Designing a minibinder against a DUF2513 domain-containing protein

The target is a DUF2513 domain-containing protein from Methanomicrobiaceae, possibly a single domain of the full protein.

Target sequence: MKRDMELVRQILLQIESSTGDDFANIQIENYSPEEIAYHVYLLKDAGLIEAEISYSMDSVKPEDYVIFRMTWAGHDFLDASRDEGLWKKAMGIIGEQVKSAPFDVIKTILVKMIELQLCQAIM

The binder is a helical miniprotein of 74 residues.

Starting sequence: GEKKELYRKYFREKIKNAKKEKKEEIEEIRKAAAKYPDDEKIQKRAKFLVFKVRRDFLRRQIELRKIYLELMAQ

Modelled complex:
């Protein structure tokens, strides 16, 4: 299963918008529960969220989860990715490399694009 | 073999039953909270209790899987 950066962004947005302790049942249109569970695992593994993961009985596939909170690093990534226009531009520029790049590298690119936008507005 | 298939069936049934109990418990909590829709303290407590039920089931599932994998490795 390939890493999908839009799904990562959507999961973090849903965690941020949650008003209670109901993080365990994320539903996002056009994504299967298996895809969501895998990306929750990736977010936990990358240190962007705190969660517990369960796996299918006969494999190593993430199957279910309970999310406790987003970490500081998770908030920083989400804030850098919040502007949909810059996000889509960055994803288009990075292309296939986005699927293999560390989250902190992707965040750095987004922050630099924001800085360039500010410089253009001043100039 | 046949022994491993019996283990697989047993643990699948245990997880299925635990999942059913989780769903029933969550439904009871939500039904009780629905009686007091404007009480913010009751609504907040209900959300926490639902979270606890989900967490307890997940931890039970993890524990059952661990035991199952140990048995299958023999």
């Amino acid at each position: 299963m390939k890493r999908d950066m839009e799904l990562v962004r959507q999961i973090l947005l849903q965690i941020e918008s949650s008003t209670g302790d109901d993080f365990a049942n994320i539903q996002i249109e056009n994504y299967s529960p298996e895809e969501i569970a895998y990306h929750v695992y990736l977010l936990k593994d990358a240190g962007l969220i705190e969660a517990e993961i369960s796996y299918s009985m006969d494999s190593v596939k993430p199957e279910d989860y309970v999310i406790f909170r987003m970490t500081w690093a998770g908030h920083d990534f989400l804030d850098a990715s919040r502007d949909e226009g810059l996000w889509k531009k960055a994803m288009g520029i990075i292309g296939e490399q986005v699927k293999s790049a560390p989250f902190d590298v992707i965040k750095t690119i987004l922050v630099k694009m924001i800085e360039l936008q500010l410089c253009q507005a001043i100039m | 073999g046949e022994k491993k298939e019996l283990y697989r069936k047993y643990f699948r049934e245990k997880i299925k039953n635990a999942k059913k109990e989780k769903k029933e418990e969550i439904e009871e909590i939500r039904k009780a909270a629905a009686k007091y829709p404007d009480d913010e303290k009751i609504q907040k407590r209900a959300k926490f209790l639902v979270f606890k039920v989900r967490r307890d089931f997940l931890r039970r599932q993890i524990e059952l899987r661990k035991i199952y994998l140990e048995l299958m490795a023999q």

The site centres on the target's strands E52 to Y55 and E63 to F68, where hydrophobic V66 and F68 lie among acidic and polar residues. The connecting loop carries M57 and D58, and another loop includes T19 and D21. At the start, the binder's second helix lays F51, L58 and I62 on the strands and meets the connecting loop with R65 and Y68, while R8 and R12 of the first helix pair with target D58.

None of these binders has been made or assayed, so all structures and effects on binding are predictions. Mutations always refer to the binder, and each trial is built on and compared with the best design so far, called the current lead.

Trial 1. R12K/F48D is predicted to be neutral, and the starting design remains the current lead. On the first helix, lysine 12 still lies against target M57 but lacks the arginine's salt bridge to D58. On the second, aspartate 48 puts a negative charge near target D21, which the phenylalanine only grazed. Both changes look unfavorable, so the contacts do not explain the tolerance.

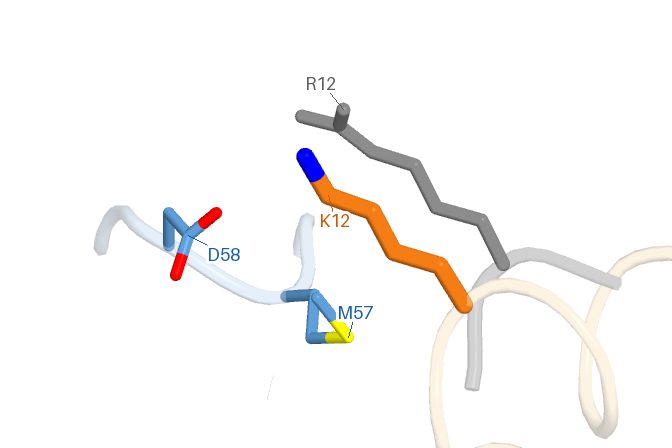
R12K beside target M57 and D58, with the old side chain in gray, the new one in orange and target residues in blue. The close-ups each come from a single predicted structure, whose polar contacts are dashed; the text goes by what most predictions agree on, which may be fewer bonds.

Trial 2. Q61K is predicted to be beneficial and gives a new current lead. This second-helix position gives up its hydrogen bond and packing with target S54 to rest against D64 in a salt bridge. Binder F11 also gains contact with target M57. A positive charge probably suits this acidic stretch of strand better than a neutral amide does.

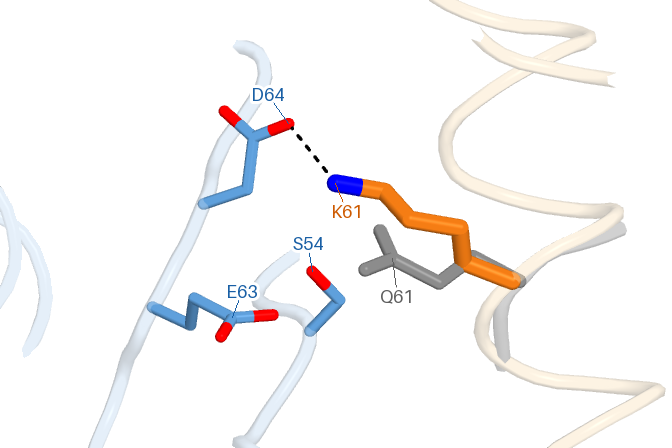
Q61K with target S54, E63 and D64.

Trial 3. The prediction for F11Y/R59H is deleterious, and the pair is dropped. Tyrosine 11, on the first helix, touches target M57 as phenylalanine did. Histidine 59, on the second, replaces a salt bridge to target E52 with a hydrogen bond, while binder R55 takes up the charge pairing. Binder R12 loses its bridge to target D58, and binder R65 its packing with M57. A looser hold on that loop may be the cost, but neither mutation is isolated.

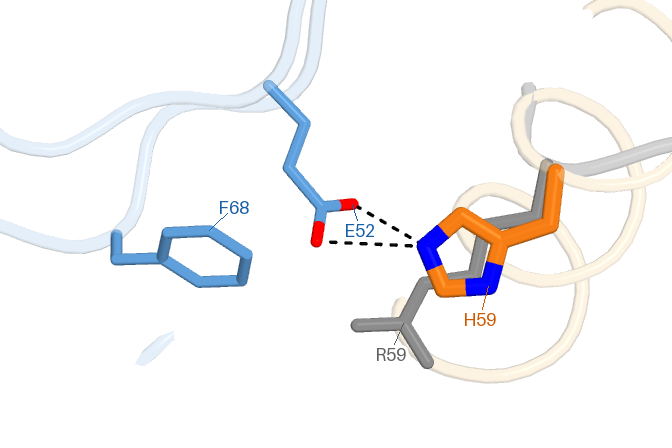
R59H with target E52 and F68.

Trial 4. F11L/K47E is also predicted to be deleterious and is set aside. Leucine 11 scarcely reaches target M57, and binder Y68 loses its packing with target D58. Position 47, on the second helix, only skims the loop around target T19 before and after. Lost packing could be responsible, as could a new negative charge near an acidic loop.

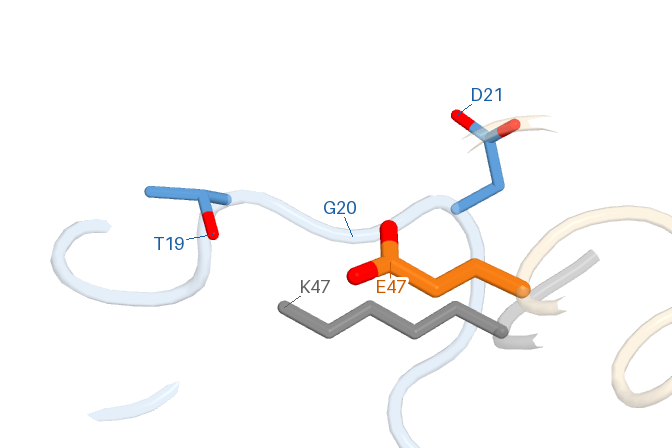
K47E near target T19, G20 and D21.

Trial 5. For K61Y the predicted effect is neutral, so lysine stays. The salt bridge to target D64 disappears, but tyrosine lies along S54 and Y55 and hydrogen bonds to the backbone of Y55 and M57. Binder F11 loses contact with target M57. The new packing and polar contacts appear to roughly repay these losses.

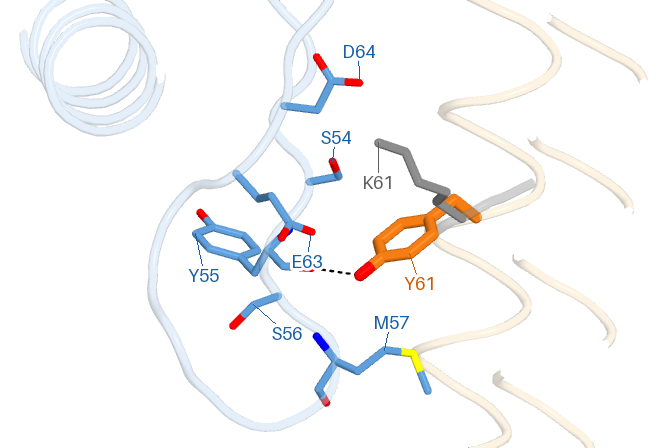
K61Y among target S54, Y55, S56, M57, E63 and D64.

Trial 6. L58F/R59M is predicted to be strongly deleterious and is discarded. In the current lead, L58 spans both target strands, touching E52, S54, D64, Y65 and V66, and R59 pairs with target E52. The mutant cannot be placed reliably on the target, so its contacts are unknown. Crowding by the ring and loss of the charge pair are both plausible causes.

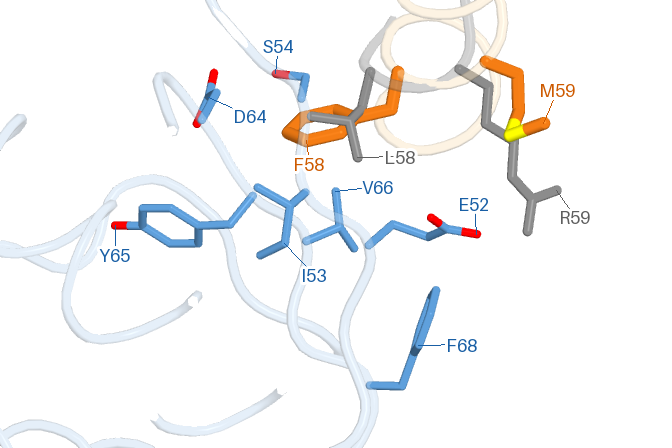
L58F/R59M with target E52, I53, S54, D64, Y65, V66 and F68.

Trial 7. L58N comes out neutral in the prediction, and leucine is retained. Asparagine keeps contact with target Y65 and V66 and hydrogen bonds to S54 and the backbone of E52. Binder I62 gains target I53, while binder K61 loses its packing with D64. A polar residue of about leucine's size seems acceptable here because it finds hydrogen-bonding partners.

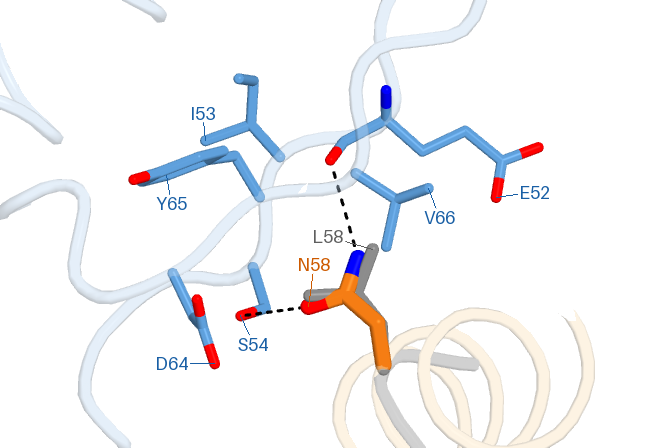
L58N against target E52 to S54 and D64 to V66.

Trial 8. R54E is likewise predicted to be neutral and is not kept. The arginine, on the second helix, only brushes target A24, N25 and V66. Glutamate settles against A24 and hydrogen bonds to N25, and binder K61 gains a salt bridge to target E63. Since reversing the charge matters so little, the arginine probably contributes little.

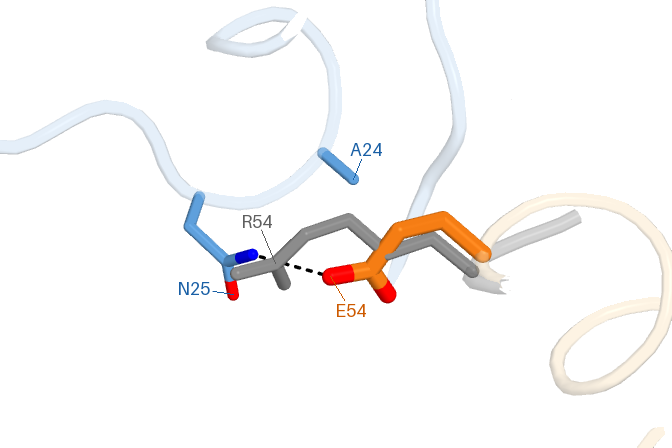
R54E beside target A24 and N25.

Trial 9. A strongly deleterious effect is predicted for R12N/L58W, leaving the current lead in place. No dependable model of the complex emerges. Asparagine cannot reproduce the salt bridge from R12 to target D58, and tryptophan may be too large for leucine's seat across the strands. Trial 1 tolerated losing that bridge, which casts suspicion on the tryptophan without proving the case.

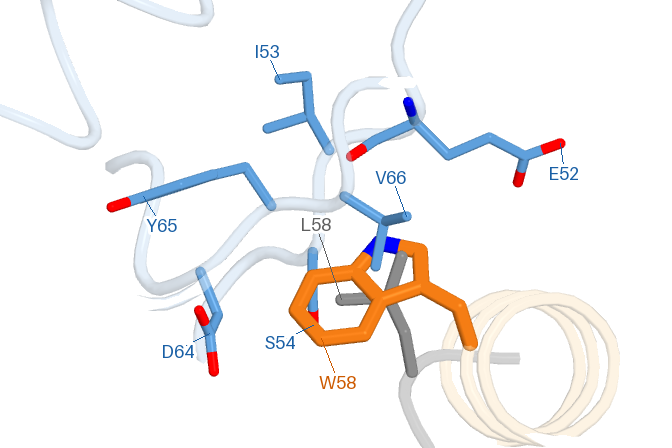
L58W with target E52 to S54 and D64 to V66.

Trial 10. F51V is predicted to be deleterious, so phenylalanine stays. Its ring covers target V66 and F68 and also touches D21, whereas valine meets only the acidic D21 and D22. Binder F11 loses target M57 as well. This single mutation suggests that position 51 needs enough reach to cover the hydrophobic patch.

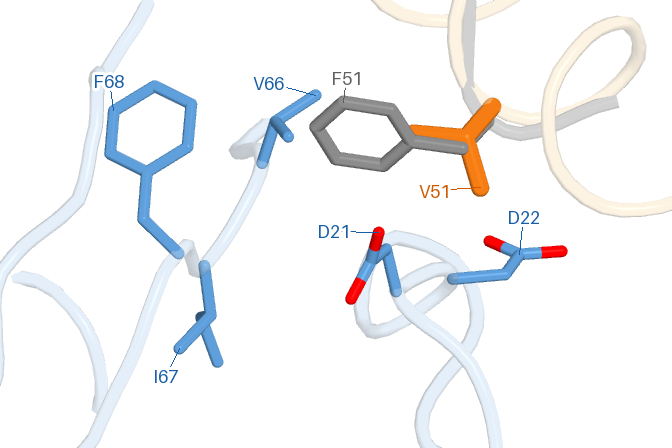
F51V with target D21, D22, V66, I67 and F68.

Trial 11. R54T/R65I, predicted to be deleterious, is not carried forward. Threonine 54 fits against target A24 and V66. Isoleucine 65, however, merely grazes target Y55, where arginine lay along Y55 and M57 and hydrogen bonded to the backbone of S56 and S59. Binder Y68 lets go of target D58, and binder K61 shifts toward target S54 and E63. The likely cost is at the loop, since an isoleucine side chain cannot donate hydrogen bonds.

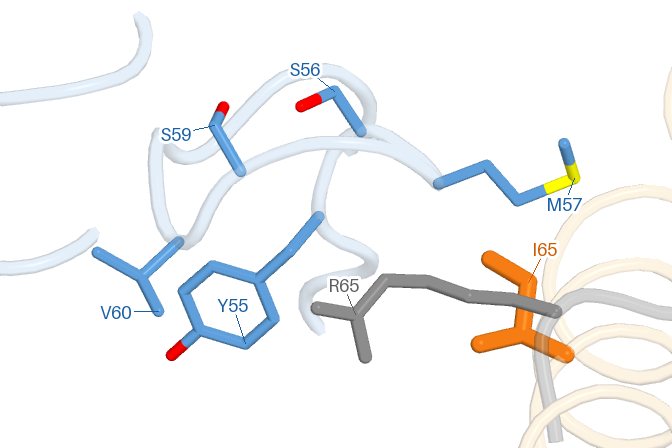
R65I with target Y55, S56, M57, S59 and V60.

Trial 12. R54N/R55L is predicted to be beneficial, and both mutations enter the current lead. These second-helix arginines made only glancing contacts. Now asparagine 54 rests on target A24, and leucine 55 on V66 and F68. Binder K61 trades packing with target D64 for a salt bridge to E63, and binder I62 reaches target E52. Fuller burial of the hydrophobic patch is a reasonable explanation, although neither mutation is tried alone.

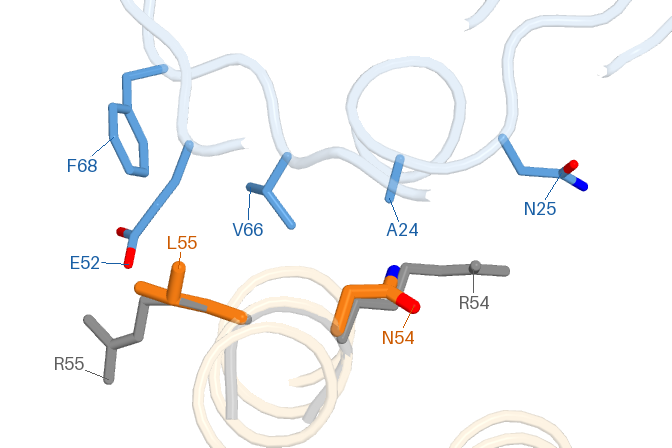
R54N/R55L with target A24, N25, E52, V66 and F68.

Trial 13. The predicted effect of M72Q is neutral, and methionine remains. Near the end of the second helix, neither side chain makes a lasting contact with the target, which probably explains the indifference.

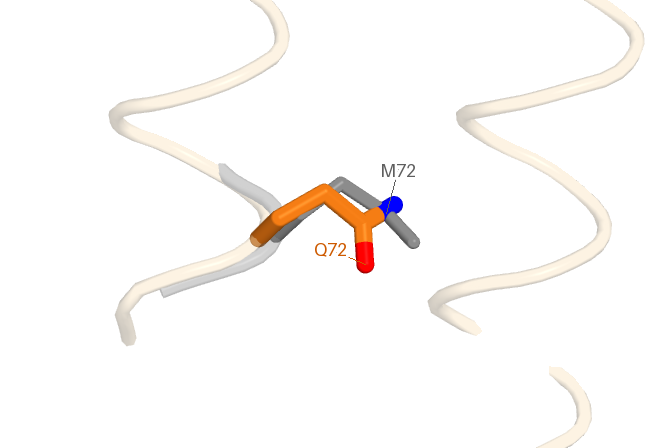
M72Q, with no target residue close enough to draw.

Trial 14. F51Y/L69Y is predicted to be strongly deleterious and is rejected. Tyrosine 51 still covers target V66 and F68. Late in the second helix, tyrosine 69 presses on target M57, which leucine hardly reached, and hydrogen bonds to the backbone of M57 and S59. Binder Y68 loses its packing with target D58. These contacts do not account for so large a penalty, though burying a hydroxyl at 51 might contribute.

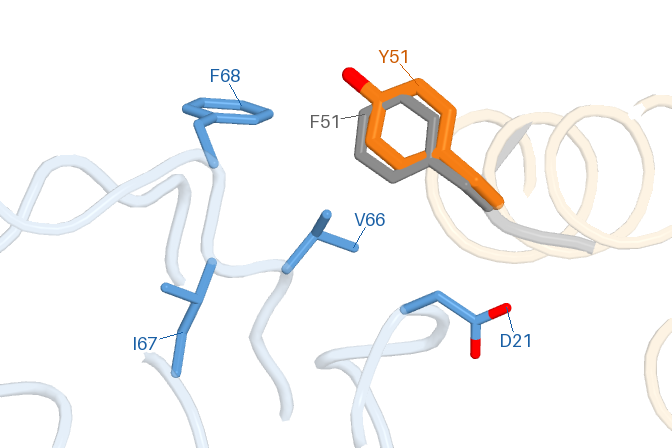
F51Y with target D21, V66, I67 and F68.

Trial 15. For R8K/L69Y the prediction is deleterious, and the current lead stands. Lysine 8 preserves the salt bridge to target D58 and adds packing there, while tyrosine 69 bonds to the backbone of M57. Binder Y68 loses both its hydrogen bond and its packing with target D58. Both trials containing L69Y disturb Y68, so the added ring may interfere with its neighbour.

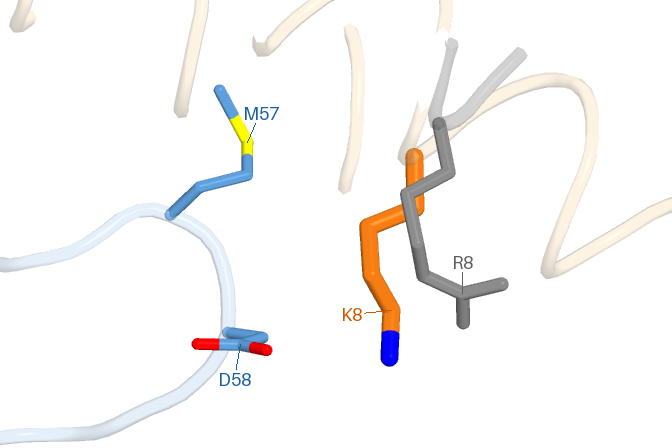
R8K beside target M57 and D58.

Trial 16. F51M/L58F has a strongly deleterious predicted effect and is dropped. Methionine 51 leaves target V66 and F68 for D21 and F23. Phenylalanine 58 keeps leucine's partners and adds target I53, yet binder R30 and K61 lose salt bridges to target D21 and E63, and binder N54 leaves target A24. Uncovering the patch and wedging in a larger ring may both hurt.

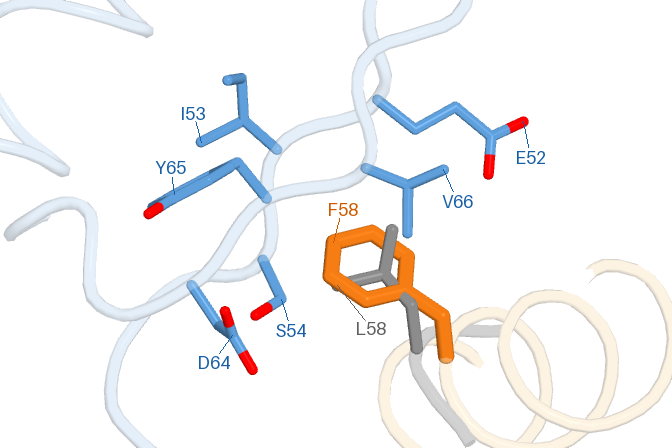
L58F against target E52 to S54 and D64 to V66.

Trial 17. V50M/R59H is predicted to be beneficial, and the pair joins the current lead. On the second helix, methionine 50 extends valine's contact with target D21 to G20. Histidine 59 holds target E52 by a hydrogen bond in place of a salt bridge and packing. Binder K19 and F57 both engage target D64, while binder I62 loses E52. R59H also appeared in the unfavorable pair of trial 3, so methionine's reach may drive the gain, but the backgrounds differ.

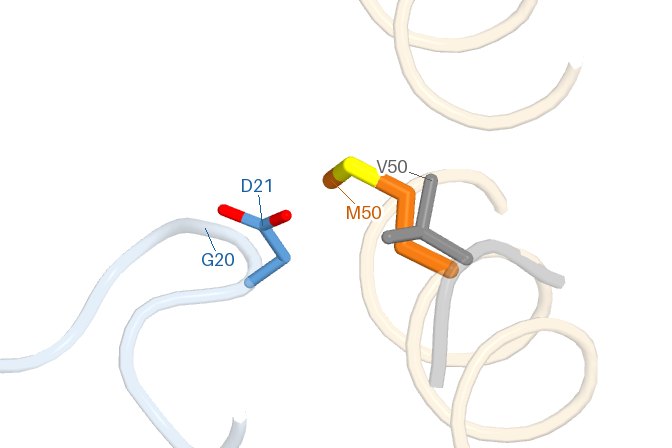
V50M beside target G20 and D21.

Trial 18. K19R is predicted to be neutral, so lysine is kept. From the first helix, arginine pairs with target E63 as well as D64, and binder K61 gains hydrogen bonds to target S54 and the backbone of Y55. The additions bring no clear advantage, perhaps because K61 already pairs with these acids.

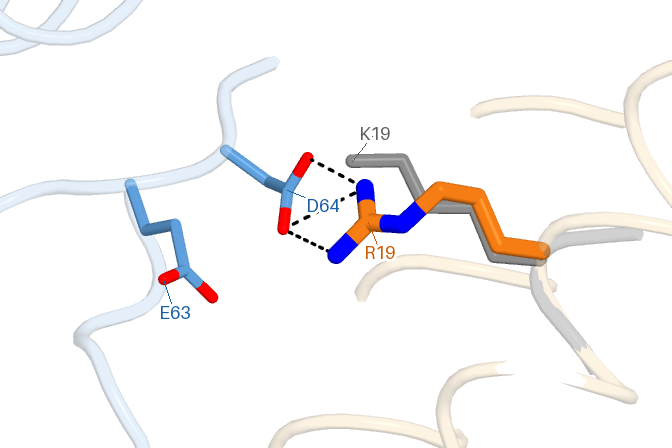
K19R with target E63 and D64.

The best design overall comes from trial 17. It carries V50M/R54N/R55L/R59H/Q61K and is predicted to be far better than the start, with a confidently modelled interface.

Final sequence: GEKKELYRKYFREKIKNAKKEKKEEIEEIRKAAAKYPDDEKIQKRAKFLMFKVNLDFLHRKIELRKIYLELMAQ

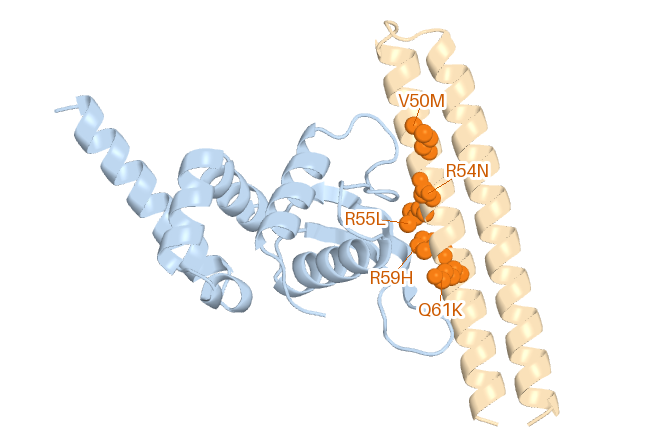
The final complex, with the target in pale blue, the binder in pale orange and side chains that differ from the start as orange spheres.

Against this target, the predictions favor hydrophobic cover for V66 and F68, supplied by binder F51 and L55. Beside them, binder position 58 suits a medium-sized residue, leucine or asparagine, across the strands. Binder M50 and N54 meet the target loop from G20 to A24, and binder H59 hydrogen bonds to target E52, although each arrived as half of a pair.

Around this core, the predictions favor positive charges facing the target's acids: binder K61 at E63 and D64, K19 at D64, R30 at D21, and R8 and R12 at D58. Tyrosine is a comparable alternative at 61. The loop around target M57 appears best held by a long hydrogen-bond donor at binder position 65 and an undisturbed Y68.

The clearest thing to avoid is a small side chain at binder position 51. Evidence from paired mutations also argues against aromatic residues at 58, methionine or tyrosine at 51, isoleucine at 65, tyrosine at 69 and replacing F11.